Mutating a nanobody against a DUF771 protein

The target is a DUF771 domain-containing protein from Limosilactobacillus fermentum.

Target sequence: MMNKHKKHGGNEVLIELSESDYRRIAAELQPYLGQQPGVGWLRLADARPGLFANKSPTWIRTFIFDEFPEINIESGSEEAWVMNAHGKGKATQVYVPRARKWLDDHFDEIDWDAKL

Starting nanobody, numbered sequentially along its chain: QVQLQESGGGLVQAGGSLRLSCAASGSISSIDFMGWYRQAPGKQRELVAVIPGGNINYADSVKGRFTISRDNAKNTVYLQMDSLRPEDTAVYYCNAIIGRDPSGTYWGQGTQVTVSS

Computed backbone of the complex, before any changes:
């Protein structure tokens, strides 16, 4: 229980927040908190410079994620390193240790000069 | 050097509940990913629920019925399965990625879940 005094008529306003208010605030934040990367994970935007030669998200999805479905976590493959490859309301994330090795191993299989 | 031990599978009537557990033991540097996959006879293994930190992800077919949770102190992941349906019948596998080594993927032995109508 979070009871705080309310002050009226000055520049100071103490907001009284109930437990239900905190639960509502947490629910409003959950989509953003649920998008935070875990240990070893980066959001796609943050991974672009170090892993993808700064290619656009659309380029990466088209010429890497769509071409190698085994890299998606949903596949259950031991080669998987991408979660939410198409976003669709969830942040696309990559598991950096595996992504780095996989991209090195498959460098010649990716057409880095491909155009959208 | 890392083992995943699954428990909690069994036979249950449609509409019933089961709780699966998966404990990781051995030389654990960090757990970067834990989750559950399942494989029904004649089908490909599919993701059920995963928890790579605070970003929980569920297969659409189980949303609202299954809840994944993790006890980091015990290196254990749980899957609470409610409102079970015959199509949930499968071998359920625990999966973990340990450390940041690309070869650090581990699977449990699988636990059978059978939902009778």
């Amino acid at each position: 229980m979070m009871n705080k005094h309310k002050k009226h008529g000055g520049n100071e306003v103490l907001i009284e927040l109930s437990e239900s208010d905190y639960r509502r605030i947490a629910a409003e934040l959950q989509p953003y908190l649920g998008q935070q990367p875990g240990v070893g994970w980066l959001r796609l935007a943050d991974a672009r410079p170090g892993l993808f030669a700064n290619k656009s998200p659309t380029w990466i999805r088209t010429f890497i994620f769509d071409e190698f479905p085994e890299i998606n976590i949903e596949s259950g493959s031991e080669e998987a390193w991408v979660m939410n490859a198409h976003g669709k309301g969830k942040a696309t994330q990559v598991y950096v240790p595996r992504a780095r090795k996989w991209l090195d191993d498959h460098f010649d299989e990716i057409d880095w000069d491909a155009k959208l | 050097q890392v083992q995943l031990q699954e428990s909690g599978g069994g036979l249950v009537q449609a509409g019933g509940s089961l709780r699966l557990s998966c404990a990781a033991s051995g030389s654990i540097s960090s757990i970067d990913f834990m989750g559950w996959y399942r494989q029904a006879p004649g089908k490909q293994r599919e993701l059920v629920a995963v928890i790579p930190g605070g970003n929980i992800n569920y297969a659409d077919s189980v949303k609202g019925r299954f809840t994944i949770s993790r006890d980091n102190a015990k290196n254990t992941v749980y899957l609470q399965m409610d409102s079970l349906r015959p199509e949930d019948t499968a071998v359920y596998y625990c999966n973990a990625i340990i450390g940041r080594d690309p070869s650090g993927t581990y699977w449990g032995q699988g636990t059978q879940v059978t939902v009778s109508s």

All structures and outcomes here are a model's predictions, plausible but not measured.

What happens with G54->Q + I97->H + P102->E in the nanobody? G54 in CDR2 grazes target L33 and G34. In CDR3, I97 rests on target Y95, while P102 meets target P97, R98 and K101.

Prediction: Computed binding goes down sharply, and the starting design remains the current lead. No reliable pose emerges. Polar side chains may suit the two CDR3 packing sites poorly, but the mutations cannot be judged separately.

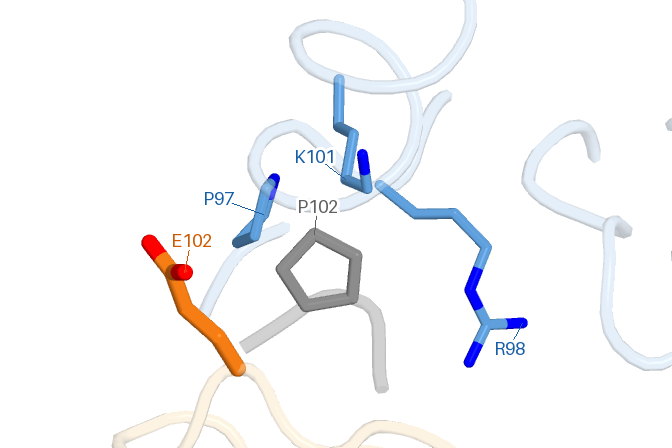
P102->E overlaid on the earlier pose, with the old side chain gray, the new one orange and target P97, R98 and K101 blue. In every panel, a dashed line is a polar contact in that particular model; the text counts only contacts that most of the models share.

How does P52->I fare? This CDR2 proline lies against target W41 and M83.

Prediction: The variant ranks higher and becomes the current lead. Isoleucine keeps both partners and may fit their nonpolar surface better. Among other changes, binder N55 gains a hydrogen bond to the backbone of target Q36, while binder F33 leaves target W41.

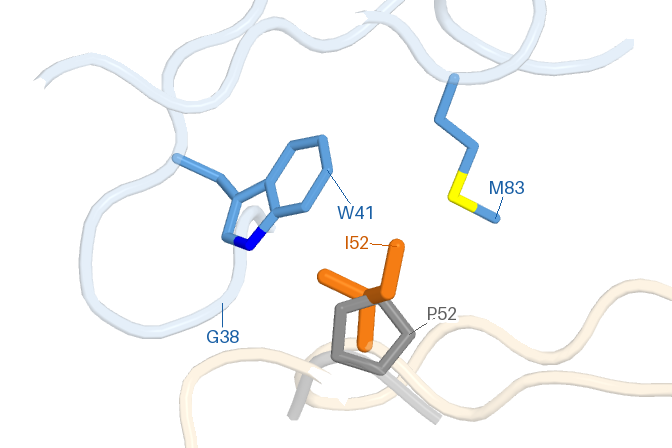
P52->I beside target G38, W41 and M83.

What does I97->F + P102->L + S103->T do in CDR3? I97 contacts target Y95 and R98, P102 rests on target Y95 and P97, and S103 skims target E78 and R98.

Prediction: The calculation strongly disfavors it. The nanobody cannot be placed with confidence, so there are no contacts to explain the result.

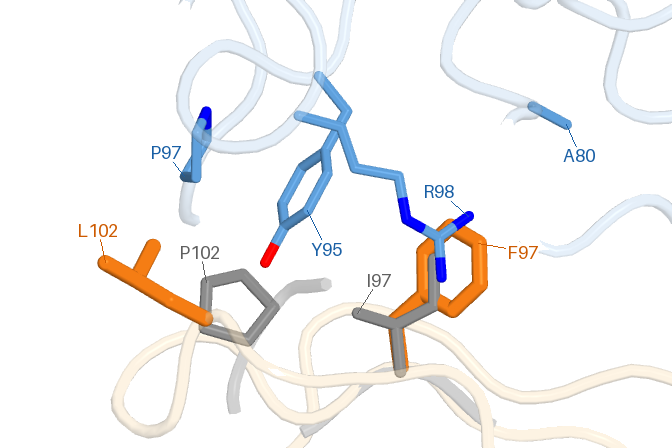
I97->F + P102->L overlaid on the earlier pose near target Y95, P97 and R98.

And S30->D + P102->F + G104->V? S30 in CDR1 brushes target V39, and the backbones of P102 and G104 hydrogen-bond to target R98.

Prediction: This variant ranks far lower, with no dependable pose. Replacing glycine may restrict the loop shape that reaches target R98, though either other mutation could be responsible.

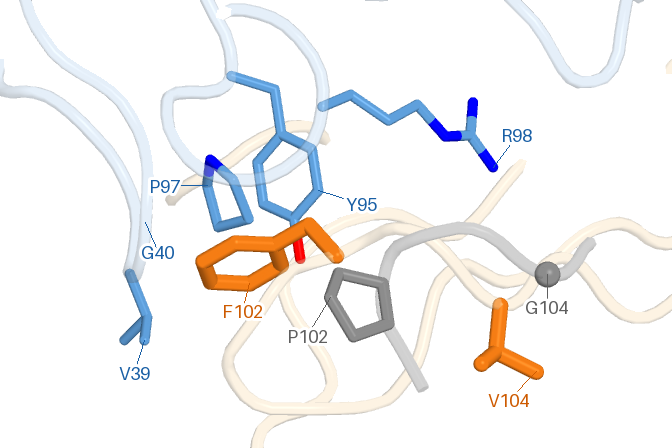
P102->F + G104->V overlaid on the earlier pose near target V39, Y95, P97 and R98.

What comes of I52->L + I98->G + P102->L? I52 sits on target W41 and M83, I98 in CDR3 has no lasting partner, and P102 contacts target Y95, P97 and R98.

Prediction: Computed binding goes up, and all three mutations enter the current lead. L52 adds target Q93, and G98 lightly touches target Y95. L102 stays on target P97, but its backbone hydrogen bond moves from target R98 to Y95. Binder D32 trades target W41 and Y95 for G38 and V39, and binder F33 regains target W41. Glycine's flexibility may let CDR3 resettle, although credit belongs to the set.

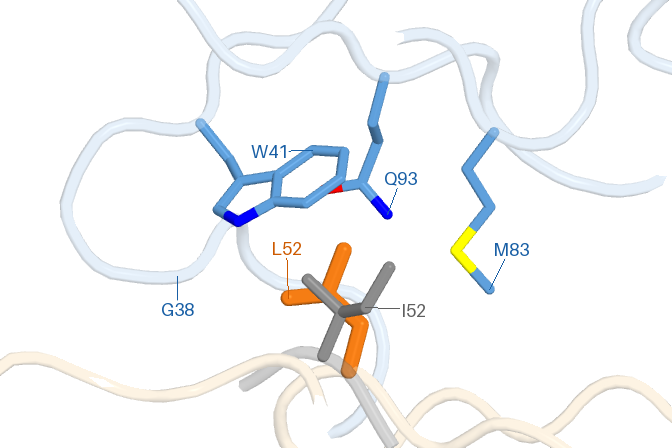
I52->L beside target W41, M83 and Q93.

What is the effect of S30->Y + D32->L + N55->T? S30 now rests on target V39, D32 meets target G38 and hydrogen-bonds to the V39 backbone, and N55 in CDR2 lies against target Q35.

Prediction: The combination is predicted to be severely damaging, leaving the pose uncertain. Leucine's side chain cannot make aspartate's hydrogen bond, which may contribute.

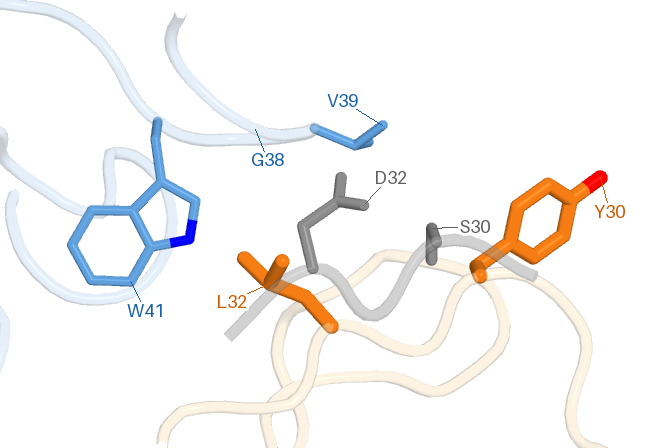
S30->Y + D32->L overlaid on the earlier pose near target G38, V39 and W41.

How does V50->M compare? This CDR2 valine only grazes target I73 and M83.

Prediction: It ranks far below the current lead. Methionine reaches target M83, but binder F33, L47 and L52 lose target M83, I73 and Q93, respectively. The longer side chain probably displaces its neighbors.

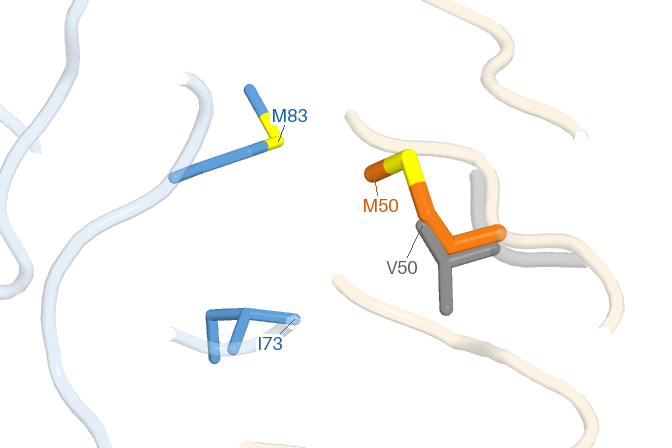
V50->M beside target I73 and M83.

What about V50->T + N55->S + I56->W in CDR2? V50 skims target I73 and M83, N55 contacts target Q35, and the I56 backbone hydrogen-bonds to target K90.

Prediction: The variant is computed to be highly unfavorable. W56 keeps the backbone bond, but S55 has no stable partner and T50 only brushes target M83. Binder L47 and L52 again lose target I73 and Q93. A hydroxyl at position 50 may be a poor match for this nonpolar patch.

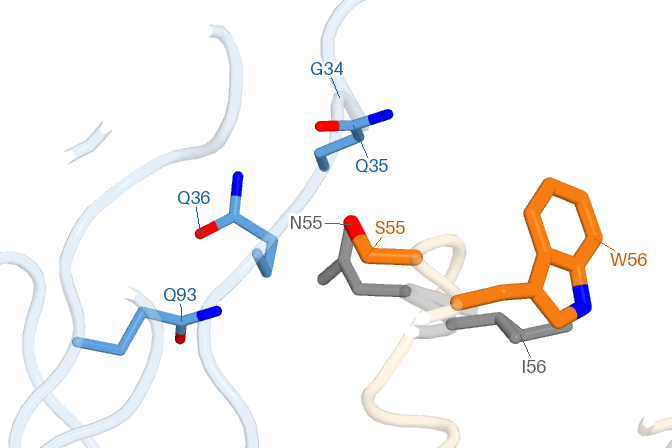
N55->S + I56->W beside target G34, Q35, Q36 and Q93.

Where does V50->P rank, replacing the same valine at the edge of target I73 and M83?

Prediction: Computed binding goes down steeply. Proline settles against target M83, while binder N57 loses that contact. Proline also lacks a backbone NH and may distort the local fold.

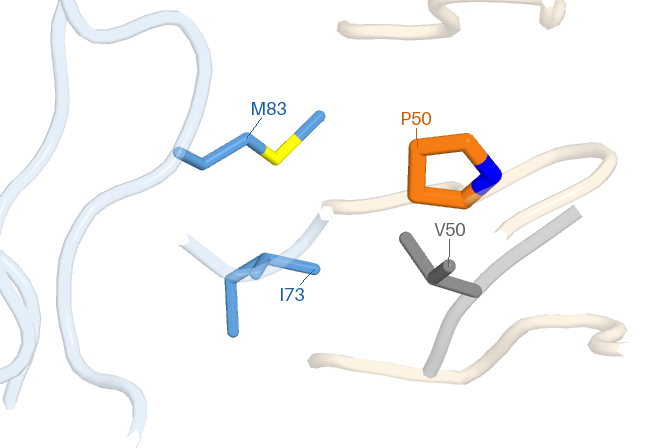
V50->P beside target I73 and M83.

What follows from V50->G + L52->I + N57->P? V50 lies near target I73 and M83, and L52 contacts target W41, M83 and Q93. N57, also in CDR2, touches target M83 and hydrogen-bonds to target N84 and K90.

Prediction: This set is heavily disfavored and yields no trustworthy pose. Proline cannot reproduce asparagine's hydrogen bonds, and glycine may leave a cavity.

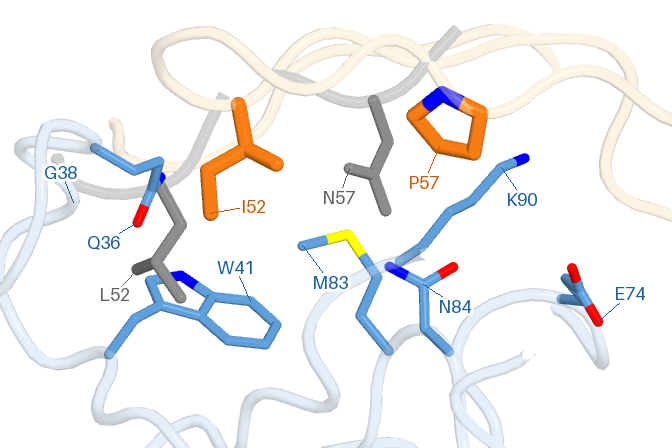
L52->I + N57->P overlaid on the earlier pose near target W41, M83, N84 and K90.

What does N55->H do alone? The asparagine rests against target Q35.

Prediction: The variant ranks lower. Histidine makes only glancing contact with target R43, M83 and Q93, suggesting that the ring gives up one steady contact without finding another.

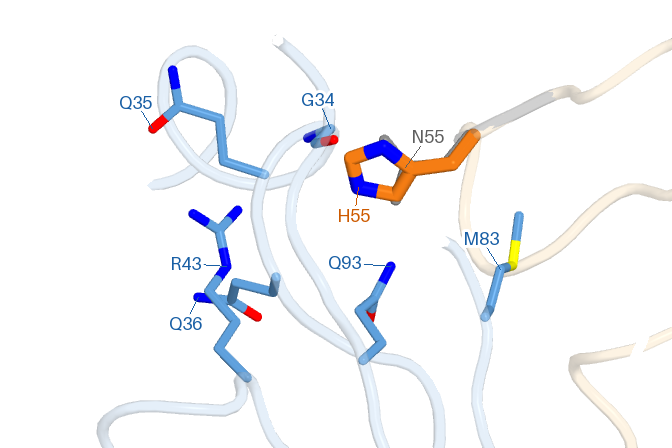
N55->H beside target Q35, R43, M83 and Q93.

How does I97->F + R100->E + T105->F fare in CDR3? I97 contacts target W41 and Y95, R100 has no consistent partner, and T105 hydrogen-bonds to target R98.

Prediction: The variant is predicted to be advantageous and becomes the current lead. F97 touches target W41, I73, A80, W81, Y95 and R98, while F105 lies against target E78 and R98. E100 remains unengaged, and binder V50 closes onto target I73. The ring at 97 plausibly fills a largely nonpolar hollow, but its effect is not isolated, and it also appeared in an earlier, disfavored combination.

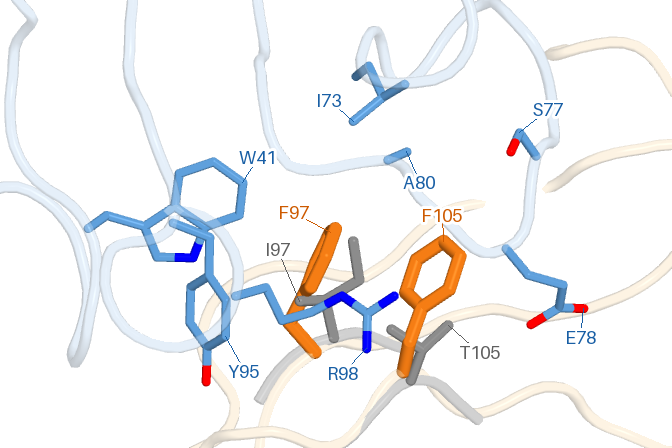
I97->F + T105->F among target W41, I73, E78, A80, Y95 and R98.

What happens with F33->L + L102->G + G104->N? F33 in CDR1 covers target W41, I73 and M83, L102 contacts target V39, Y95 and P97, and G104 grazes target R98.

Prediction: It ranks far lower, with no convincing pose. Shrinking two hydrophobic side chains probably removes useful packing, and losing glycine could add strain.

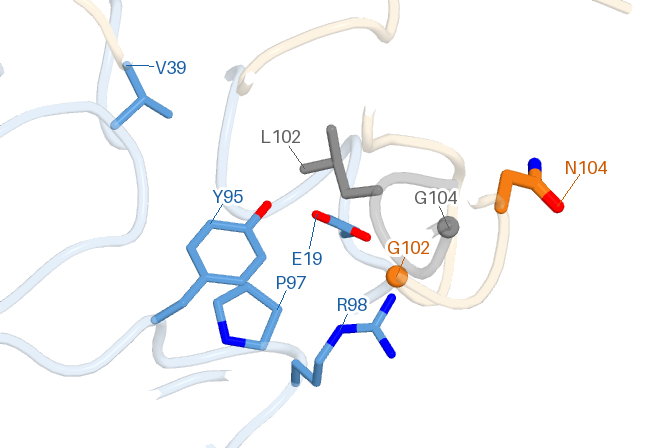
L102->G + G104->N near target V39, Y95, P97 and R98.

And D32->Y + N57->Q + G104->A? D32 hydrogen-bonds to the target V39 backbone, N57 bonds to target N84 and K90, and G104 skims target R98.

Prediction: Computed binding goes down greatly. Y32 touches target G38 and V39 without the hydrogen bond, Q57 switches to target E74, and A104 still hardly meets target R98. Binder R45 loses its salt bridge to target E78, and binder F97 loses target A80 and W81. The original polar contacts may depend on short side chains.

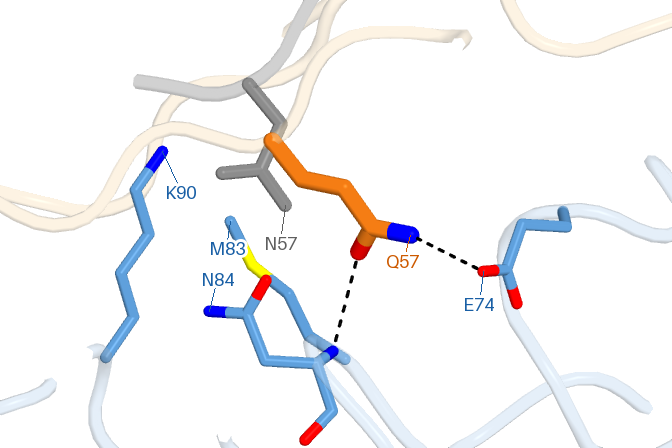
N57->Q beside target E74, M83, N84 and K90.

What is the effect of S103->T alone? The serine's backbone hydrogen-bonds to target R98.

Prediction: It is predicted to be tolerated, ranking about the same, and the current lead keeps serine. The bond persists, presumably because it needs no particular side chain. This variant contains all of the once disfavored I97->F + P102->L + S103->T, so the surrounding sequence appears to matter.

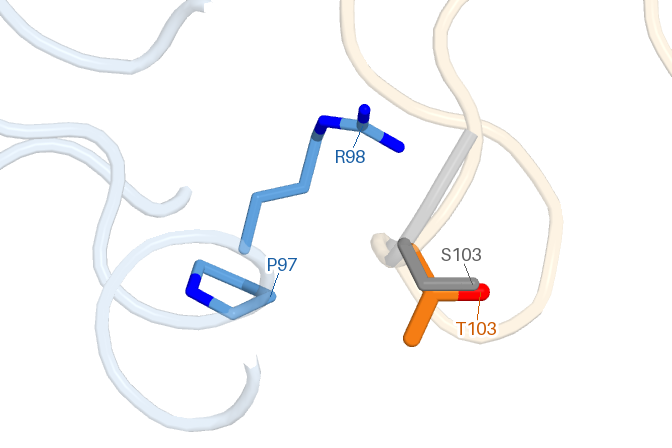
S103->T beside target P97 and R98.

What comes of restoring three starting residues with L52->P + F97->I + L102->P? L52 rests on target W41 and M83, F97 spans the hollow around target W81 and Y95, and L102 lies against target V39 and P97.

Prediction: The reversal is computed to be very unfavorable. The pose shifts, and although P52 keeps both partners, I97 reaches only target Y95 and P102 loses target V39. Reduced CDR3 packing is a likely cause.

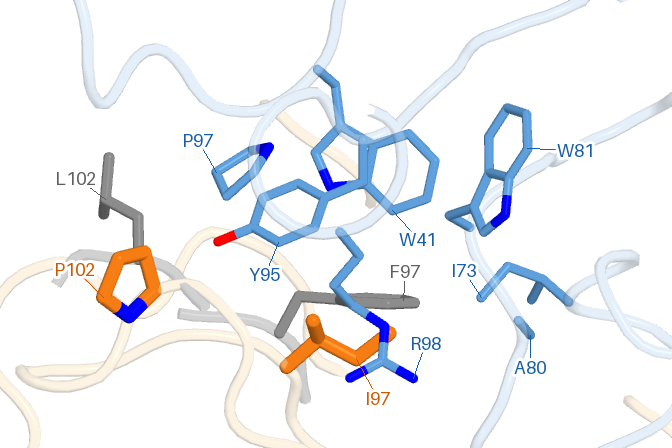
F97->I + L102->P among target W41, I73, W81, Y95 and P97.

How does S30->M + V50->M + F97->L compare? S30 brushes target V39, V50 contacts target I73, and F97 occupies the hollow.

Prediction: The calculation strongly disfavors it. M30 meets target V39 and M50 meets target M83, but L97 misses target I73, A80 and W81. Leucine may underfill the site, though V50->M was already highly unfavorable alone.

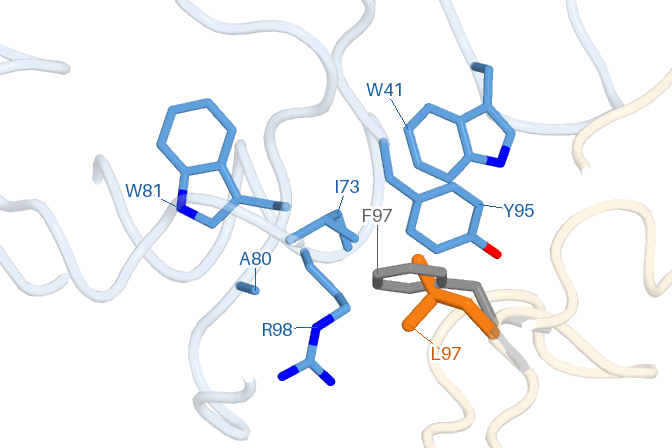
F97->L among target W41, I73, A80, W81, Y95 and R98.

Where does F33->Y + V50->I + G104->S rank? F33 sits on target W41, I73 and M83, V50 shares target I73, and G104 lightly touches target R98.

Prediction: It falls far below the current lead, and no pose is reliable. An added hydroxyl and methyl group may crowd the patch around target I73, but the cause is unresolved.

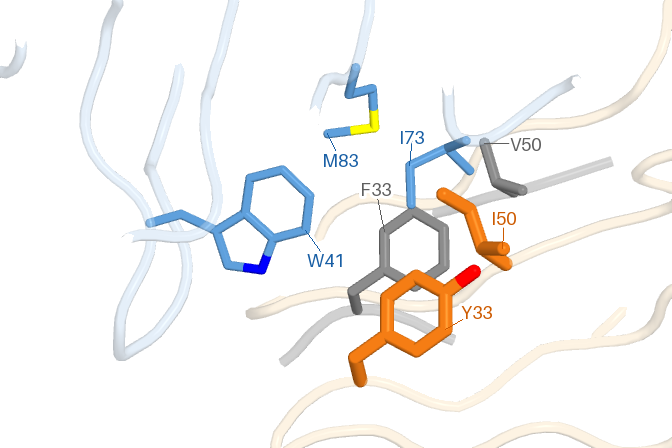
F33->Y + V50->I beside target W41, I73 and M83.

The best design overall carries P52->L + I97->F + I98->G + R100->E + P102->L + T105->F. Its interface is confidently modelled, and its predicted binding is far better than that of the start.

Final sequence: QVQLQESGGGLVQAGGSLRLSCAASGSISSIDFMGWYRQAPGKQRELVAVILGGNINYADSVKGRFTISRDNAKNTVYLQMDSLRPEDTAVYYCNAFGGEDLSGFYWGQGTQVTVSS

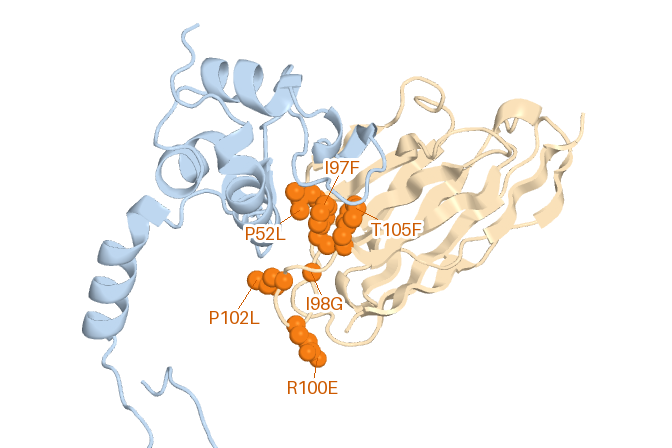
The final complex, with the target pale blue, the nanobody pale orange and side chains that differ from the start as orange spheres.

Against this target, the predictions favor hydrophobic cover for its W41, I73, M83 and Y95. The binder supplies this with phenylalanines at 33 and 97, leucine at 52 and a compact valine at 50. In CDR3, the favored combinations include a flexible glycine at 98, leucine at 102 against target V39 and P97, and an aromatic ring at 105 against target E78 and R98.

Around that core, they favor short polar side chains: binder D32 for the backbone of target V39, N55 near target Q35, and N57 for target N84 and K90. Binder framework residues Y37, R45, L47 and W107 engage the target between I73 and E78, though none was varied.

The clearest things to avoid are methionine or proline at binder position 50 and histidine at 55, each disfavored alone. Every variant replacing binder D32, F33, N57 or G104 also ranks far lower, though always alongside other mutations, so the predictions support keeping these residues with less certainty.